Biochemist: Which surface does the binder cover on our target, ribonuclease P protein component 2 from Candidatus Bathyarchaeota? Here are the sequences.

Target: MPVREARRRYLMFQIVSEVGPGEKTLEEAIIRGILTLYGLKVLSQANPQLIEYDVKEKMGILRCSHTQLRQVRASLAYITSLEGLPASIQVKGVSGTLRALRRRSQSFTRPTPSSTSISVP

Starting minibinder: GLEELERFVAEVPEESQRTYRDIKPYMSRAELMRLLRVTRQAKDGGEDYPEILAELIKVQARKVAARLAANGLSNQ

Structure prediction before any mutation:
Amino acid sequence: MPVREARRRYLMFQIVSEVGPGEKTLEEAIIRGILTLYGLKVLSQANPQLIEYDVKEKMGILRCSHTQLRQVRASLAYITSLEGLPASIQVKGVSGTLRALRRRSQSFTRPTPSSTSISVP
Amino acid sequence: GLEELERFVAEVPEESQRTYRDIKPYMSRAELMRLLRVTRQAKDGGEDYPEILAELIKVQARKVAARLAANGLSNQ
């Protein structure tokens, strides 16, 4: 039976902590958080991917499957430390497209280098 | 304290409130305080903390059930 590819959701998040973890550390914490609460099947179904991460602003965008959005949000909320220091990850917005989140996250203050633009589905 | 957690639990769906009451006697103080901390942080961040708490209550119920099964206390 053909399986239709699951729809994706994009979660804009803010890390609240004195620490600004590196991208790899953050990815590992998110994966471990889902594994701890739900196990490998849910992790595989959720397929979390860190799409954007600004280490200075401690903000980013996580992609996951729409069917596991509740579990991913709970897993992020359940994280209470990063790199051994107190931390929380707050979801500030959820959307089915990156375009909608980027419009809302105009306060993501990245210096725009030159003309890179892109909307890739 | 734990009274604040009880106030948060009052905001989740009734089924989740029942589940919480059923599993609370099997949860450690540390587990209860973590639910409180996480829920408070979600509320402070403007998230849908009742939905998050309801989901975490389900997670805790699975953990409690696994512990009871491992201990063999309910040998029917």
């Amino acid at each position: 039976m053909p399986v239709r590819e699951a729809r994706r959701r994009y979660l804009m998040f803010q890390i609240v902590s004195e620490v600004g973890p590196g991208e790899k550390t953050l990815e590992e914490a998110i994966i471990r958080g889902i594994l701890t609460l739900y196990g490998l099947k849910v992790l595989s179904q959720a397929n979390p991917q860190l799409i954007e991460y600004d280490v200075k602003e401690k903000m980013g965008i996580l992609r996951c499957s729409h069917t596991q959005l509740r579990q991913v949000r709970a897993s992020l909320a359940y994280i209470t430390s990063l790199e051994g220091l107190p931390a929380s990850i707050q979801v500030k917005g959820v959307s089915g497209t990156l375009r909608a989140l980027r419009r809302r996250s105009q306060s993501f203050t990245r210096p725009t280098p030159s003309s890179t633009s892109i909307s890739v589905p | 304290g734990l009274e604040e957690l009880e106030r948060f639990v009052a905001e989740v769906p009734e089924e989740s409130q029942r589940t919480y009451r059923d599993i609370k006697p099997y949860m450690s103080r540390a587990e209860l305080m973590r639910l409180l901390r996480v829920t408070r942080q979600a509320k402070d961040g403007g998230e849908d903390y009742p939905e998050i708490l309801a989901e975490l209550i389900k997670v805790q119920a699975r953990k409690v059930a696994a512990r009871l099964a491992a201990n063999g206390l309910s040998n029917q």

Structural biologist: It covers a helical patch including target Leu37, Tyr38, Arg70, Arg73, Ala74, Ala77 and Tyr78, and a neighbouring strand around Gln90, mainly using its own helices 3 and 4. All structures and binding outcomes here are computed, not measured. Each trial is compared with the incumbent, the best design so far.

Biochemist: What do p.Gly45Leu in helix 3 and p.Val59Trp in helix 4 do?

Structural biologist: They underperform badly in silico, with no reliable placement of the binder. Binder Gly45 normally makes a backbone hydrogen bond to target Lys92, and Val59 rests against target Leu37 and Tyr38. Either larger side chain could cause crowding.

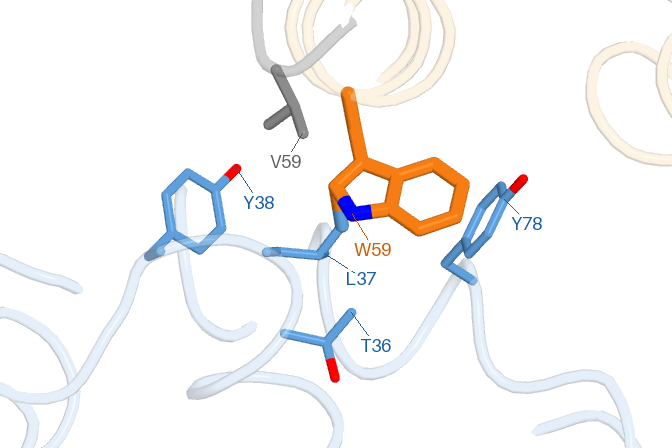
The p.Val59Trp substitution near target Leu37 and Tyr38, with the old side chain gray, the new one orange and target residues blue. Dashes in these pictures mark polar contacts in a single prediction; some don't hold up in repeat predictions, and the text doesn't count them.

Biochemist: And p.Arg34Asp, p.Val38Ile, p.Glu51Arg and p.Glu55Gln together?

Structural biologist: The modelled interaction gets far weaker, and its geometry is uncertain. In the incumbent, Arg34 hydrogen-bonds to the target's Tyr78 backbone, Val38 touches Ala77 and Tyr78, Glu51 pairs with Arg70, and Glu55 hydrogen-bonds to Tyr38. The charge reversals are plausible culprits, but neither is isolated.

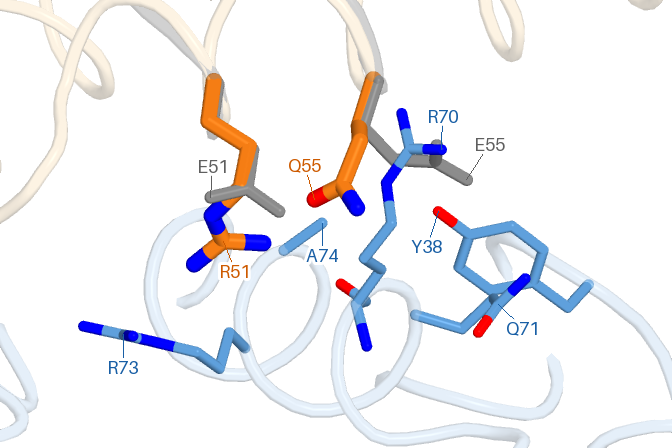
The p.Glu55Gln and p.Glu51Arg substitutions, overlaid on the earlier pose near target Tyr38 and Arg70.

Biochemist: What about p.Glu55Ile alone, in helix 4?

Structural biologist: It underperforms severely in silico, leaving no dependable complex. The glutamate lies against target Tyr38 and Ala74 while hydrogen-bonding to that tyrosine. Isoleucine's branched hydrocarbon cannot make the bond, which may explain the loss.

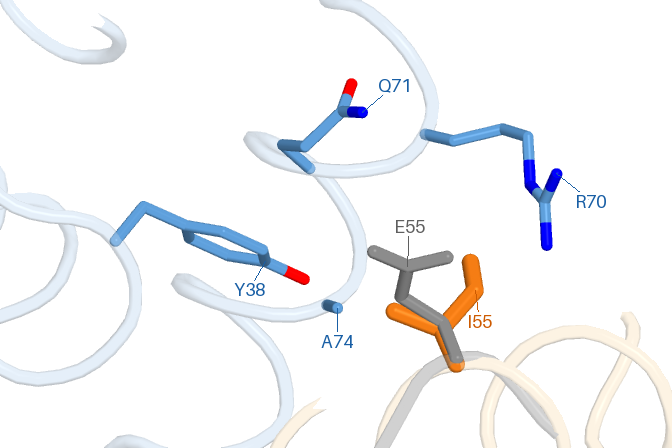
The p.Glu55Ile substitution, overlaid on the earlier pose near target Tyr38 and Ala74.

Biochemist: How do p.Leu56Ser and p.Val59Leu fare in that helix?

Structural biologist: Much weaker binding is predicted, without a settled arrangement. Serine probably sacrifices binder Leu56's nonpolar contact with target Tyr78, while leucine may fit Leu37 and Tyr38 less neatly than valine. Either could be responsible.

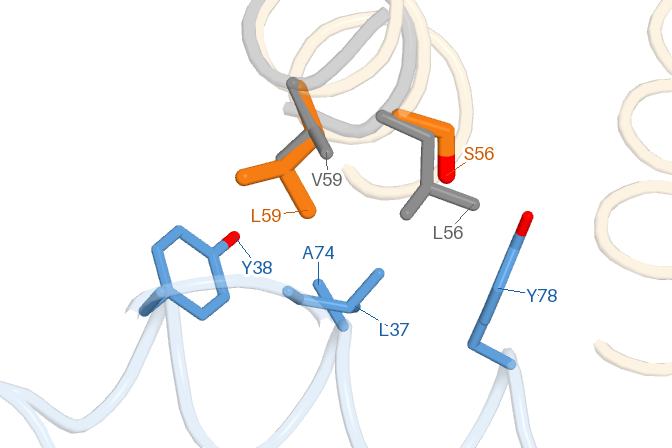
The p.Val59Leu and p.Leu56Ser substitutions, overlaid on the earlier pose near target Leu37, Tyr38 and Tyr78.

Biochemist: Suppose we combine p.Glu47Gln, in the loop, with p.Glu55Asp?

Structural biologist: That pair falls far behind in silico, and its placement is unreliable. Glutamine lacks the charge for binder Glu47's salt bridge with target Arg73. Aspartate keeps the charge at 55 but may be too short to reach target Tyr38.

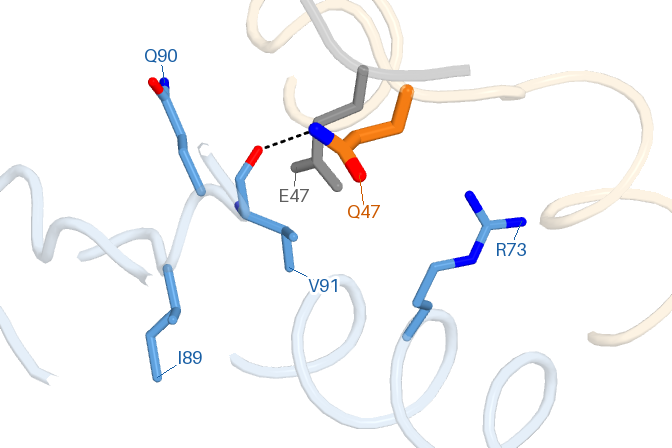
The p.Glu47Gln substitution near target Arg73, Gln90 and Val91.

Biochemist: What happens with p.Glu55Phe and p.Arg62Tyr?

Structural biologist: The modelled interaction weakens sharply, with no trustworthy structure. Binder Arg62 only grazes target Leu37 and Tyr38, so I suspect position 55 more: phenylalanine adds bulk and cannot replace glutamate's hydrogen bond.

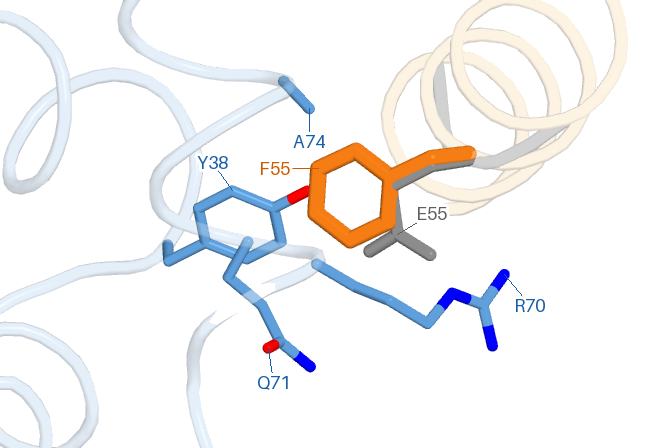
The p.Glu55Phe substitution, overlaid on the earlier pose near target Tyr38 and Arg70.

Biochemist: And p.Val38Phe, p.Gly45Asn, p.Ile52Val and p.Glu55Asn?

Structural biologist: They underperform by a wide margin in silico, and no convincing complex emerges. Binder Val38 and Ile52, which both touch target Ala77, change size; Gly45 gains a side chain near Lys92; and Glu55 loses reach and charge. Their effects cannot be separated.

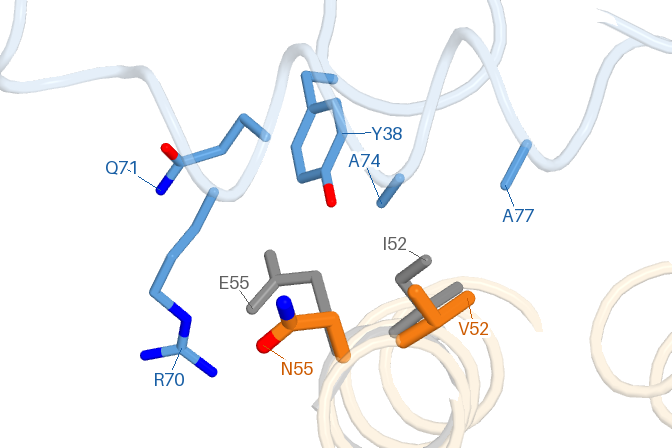
The p.Glu55Asn and p.Ile52Val substitutions, overlaid on the earlier pose near target Tyr38, Ala74 and Ala77.

Biochemist: What does p.Lys58Arg do in helix 4?

Structural biologist: It outperforms the starting design in silico and becomes the incumbent. The contacts don't explain why. Lysine has no stable partner, arginine sits near the similarly charged target Arg70, and binder Glu51 loses its salt bridge to that residue.

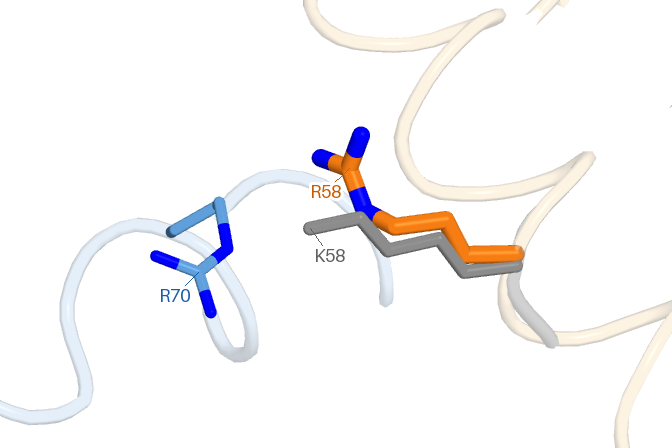
The p.Lys58Arg substitution near target Arg70.

Biochemist: What about p.Thr39Val in helix 3 with p.Lys63Leu in helix 4?

Structural biologist: The modelled interaction gets stronger, so both carry forward. Position 39 has no lasting target contact either way, and Leu63 drops lysine's faint ones. The benefit may be indirect: binder Gln60 now hydrogen-bonds to target Tyr78, and Arg62 to the backbone of Leu37.

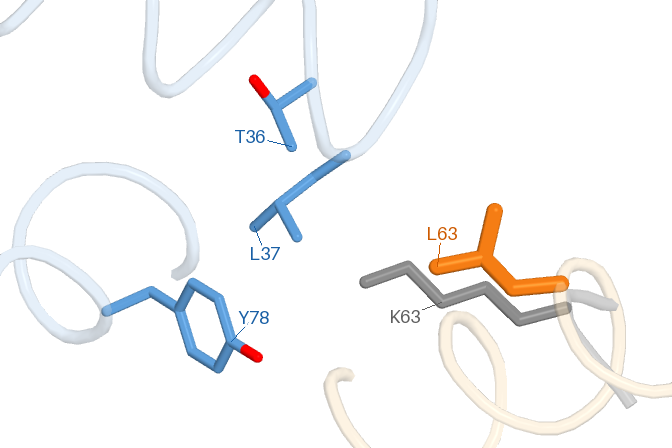
The p.Lys63Leu substitution near target Thr36, Leu37 and Tyr78.

Biochemist: How do p.Gln41Glu, p.Arg58Lys, p.Gln60Ala and p.Gly72Ala perform?

Structural biologist: Far below the incumbent in silico, with the binder shifting position. Residue 41 leaves target Ser88 for a salt bridge with Arg73 and contacts with Gln90 and Val91. Lys58 and Ala72 have no firm partners, and Ala60 loses the hydrogen bond to Tyr78. Binder Arg34's hydrogen bond and Val38's contact with that tyrosine also go, as does Arg37's contact with Thr80. The new contacts apparently cannot compensate.

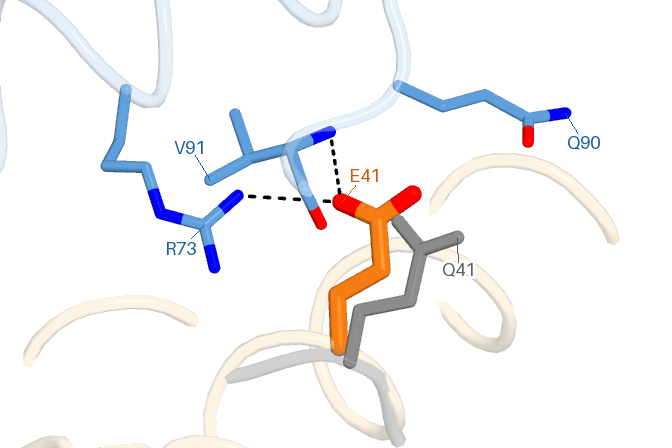
The p.Gln41Glu substitution near target Arg73, Gln90 and Val91, with the old binder overlaid on the new pose.

Biochemist: And p.Gln41Asn, p.Ala42Leu, p.Asp44Glu and p.Gln60Asn?

Structural biologist: This set outperforms in silico and becomes the incumbent. In helix 3, Leu42 reaches target Ala77, which alanine does not, Asn41 keeps the Ser88 contact, and Glu44 still just brushes Gln90. Position 60 loses its hydrogen bond, while binder Ile52 loosens from Ala77 and Glu47 from Gln90. Leucine's added nonpolar contact may help, but it isn't tested alone.

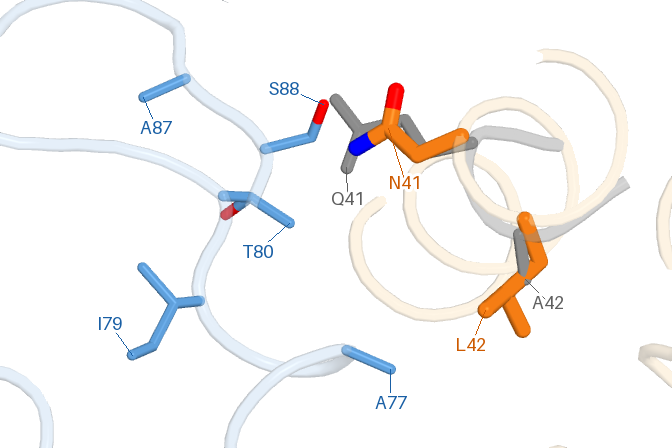
The p.Gln41Asn and p.Ala42Leu substitutions near target Ala77 and Ser88.

Biochemist: What comes of p.Arg58Gln?

Structural biologist: The modelled interaction is essentially unchanged, so Arg58 stays. Glutamine removes the like charge near target Arg70 but finds no partner. Arginine's earlier advantage over lysine therefore seems not to require a positive charge.

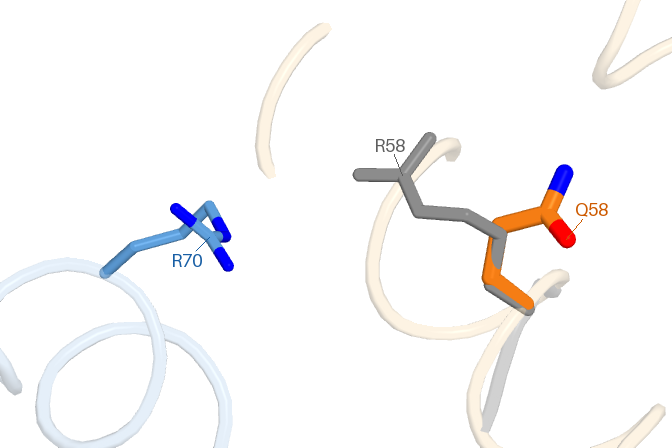
The p.Arg58Gln substitution near target Arg70.

Biochemist: And p.Val59Glu?

Structural biologist: It underperforms in silico. Glutamate still touches target Tyr38 but loses valine's contact with Leu37, suggesting that this spot prefers a nonpolar side chain.

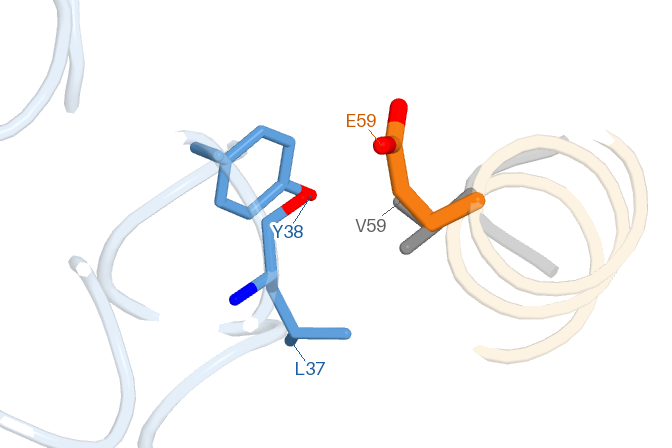
The p.Val59Glu substitution near target Leu37 and Tyr38.

Biochemist: What about p.Ile52Val with p.Glu55Tyr?

Structural biologist: Predicted binding drops steeply, and the binder cannot be placed with confidence. Its Ile52 only skims the target by now, whereas Glu55 both hydrogen-bonds to Tyr38 and forms a salt bridge with Arg70. Replacing that acid with a bulky, neutral ring is the likelier cause.

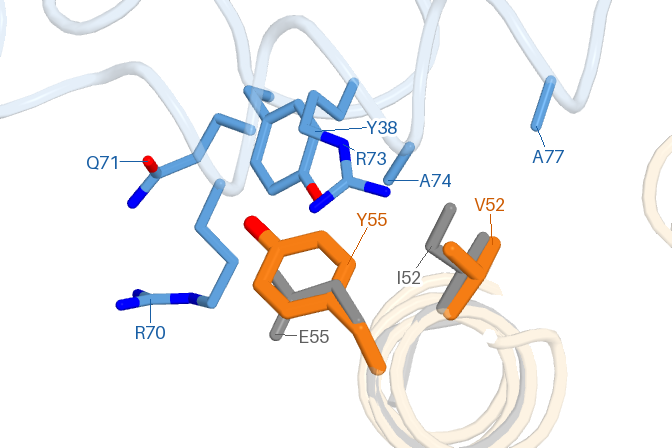
The p.Glu55Tyr and p.Ile52Val substitutions, overlaid on the earlier pose near target Tyr38, Arg70 and Ala74.

Biochemist: How does p.Asn60Pro fare?

Structural biologist: The modelled interaction gets weaker. Only a glancing contact with target Tyr78 disappears, so the cause may be structural: proline lacks a backbone amide hydrogen and could distort helix 4.

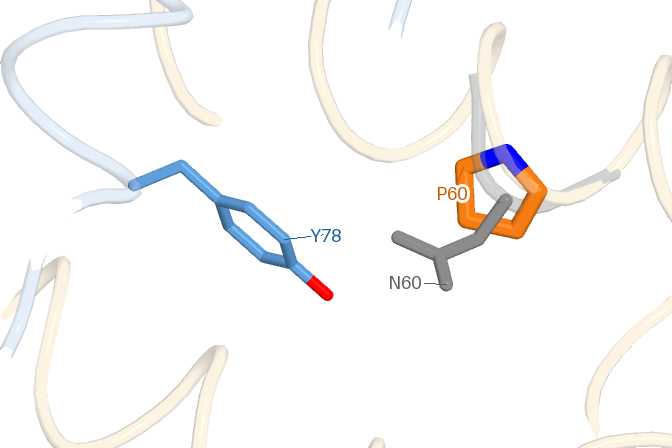
The p.Asn60Pro substitution near target Tyr78.

Biochemist: What if p.Glu44Asp restores the original residue?

Structural biologist: It draws level in silico, and the incumbent keeps Glu44. Aspartate hydrogen-bonds to target Gln90, which glutamate merely brushes, but an exposed hydrogen bond may gain little over one to water.

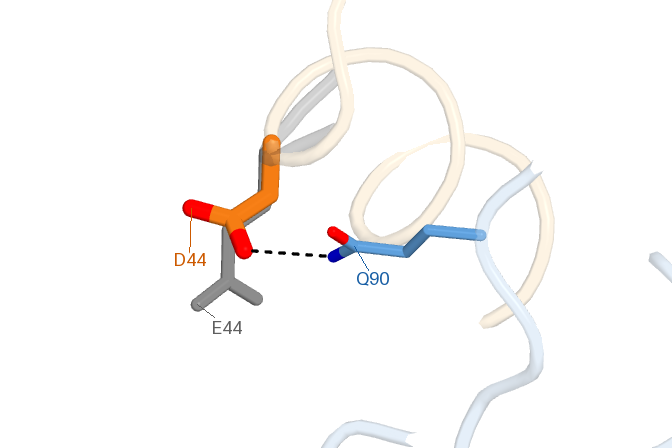
The p.Glu44Asp substitution near target Gln90.

Biochemist: And p.Arg37Tyr, p.Leu56Phe, p.Arg62Tyr and p.Leu63Gln?

Structural biologist: They underperform heavily in silico. Binder Tyr37 keeps target Thr80 and adds a hydrogen bond to the Ala87 backbone. Phe56 adds Leu37 and Ala77 to leucine's partners, Ala74 and Tyr78, while Gln63 scarcely meets the target. However, Tyr62 loses arginine's hydrogen bond to the Leu37 backbone, and Glu55 comes away from Ala74. Those losses may outweigh the gains.

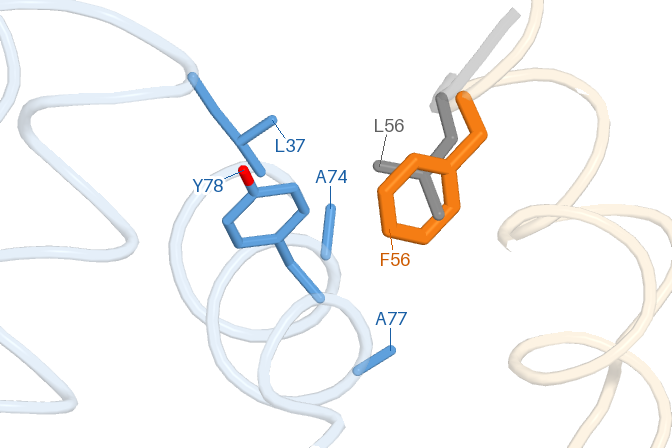
The p.Leu56Phe substitution near target Leu37, Ala74, Ala77 and Tyr78.

Biochemist: Which design is best overall?

Structural biologist: The one carrying p.Thr39Val, p.Gln41Asn, p.Ala42Leu, p.Asp44Glu, p.Lys58Arg, p.Gln60Asn and p.Lys63Leu. It far outperforms the start in silico, with a confidently modelled interface.

Final design: GLEELERFVAEVPEESQRTYRDIKPYMSRAELMRLLRVVRNLKEGGEDYPEILAELIRVNARLVAARLAANGLSNQ

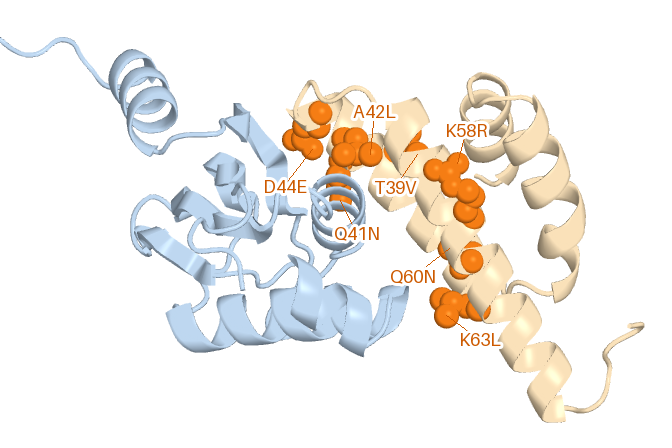
The final complex, with the target pale blue, the binder pale orange and side chains that differ from the start as orange spheres.

Biochemist: So what does this target want from a binder?

Structural biologist: The predictions favor nonpolar side chains against its helices: binder Val38 and Leu42 at Ala77, Leu56 at Ala74 and Tyr78, and Val59 at Leu37 and Tyr38. Around these, they favor binder Glu55 engaging Tyr38 and Arg70, Glu47 pairing with Arg73, Arg34 and Arg62 bonding to the target's backbone, and Gly45 meeting Lys92. Evidence is firmest for positions 55 and 59, each tested alone; the others rest on contacts and combined substitutions. Position 44 accepts either acid, and 58 takes arginine or glutamine. The predictions argue against replacing Glu55, putting an acid at 59 or proline at 60, and, more tentatively, against aromatic bulk along helix 4.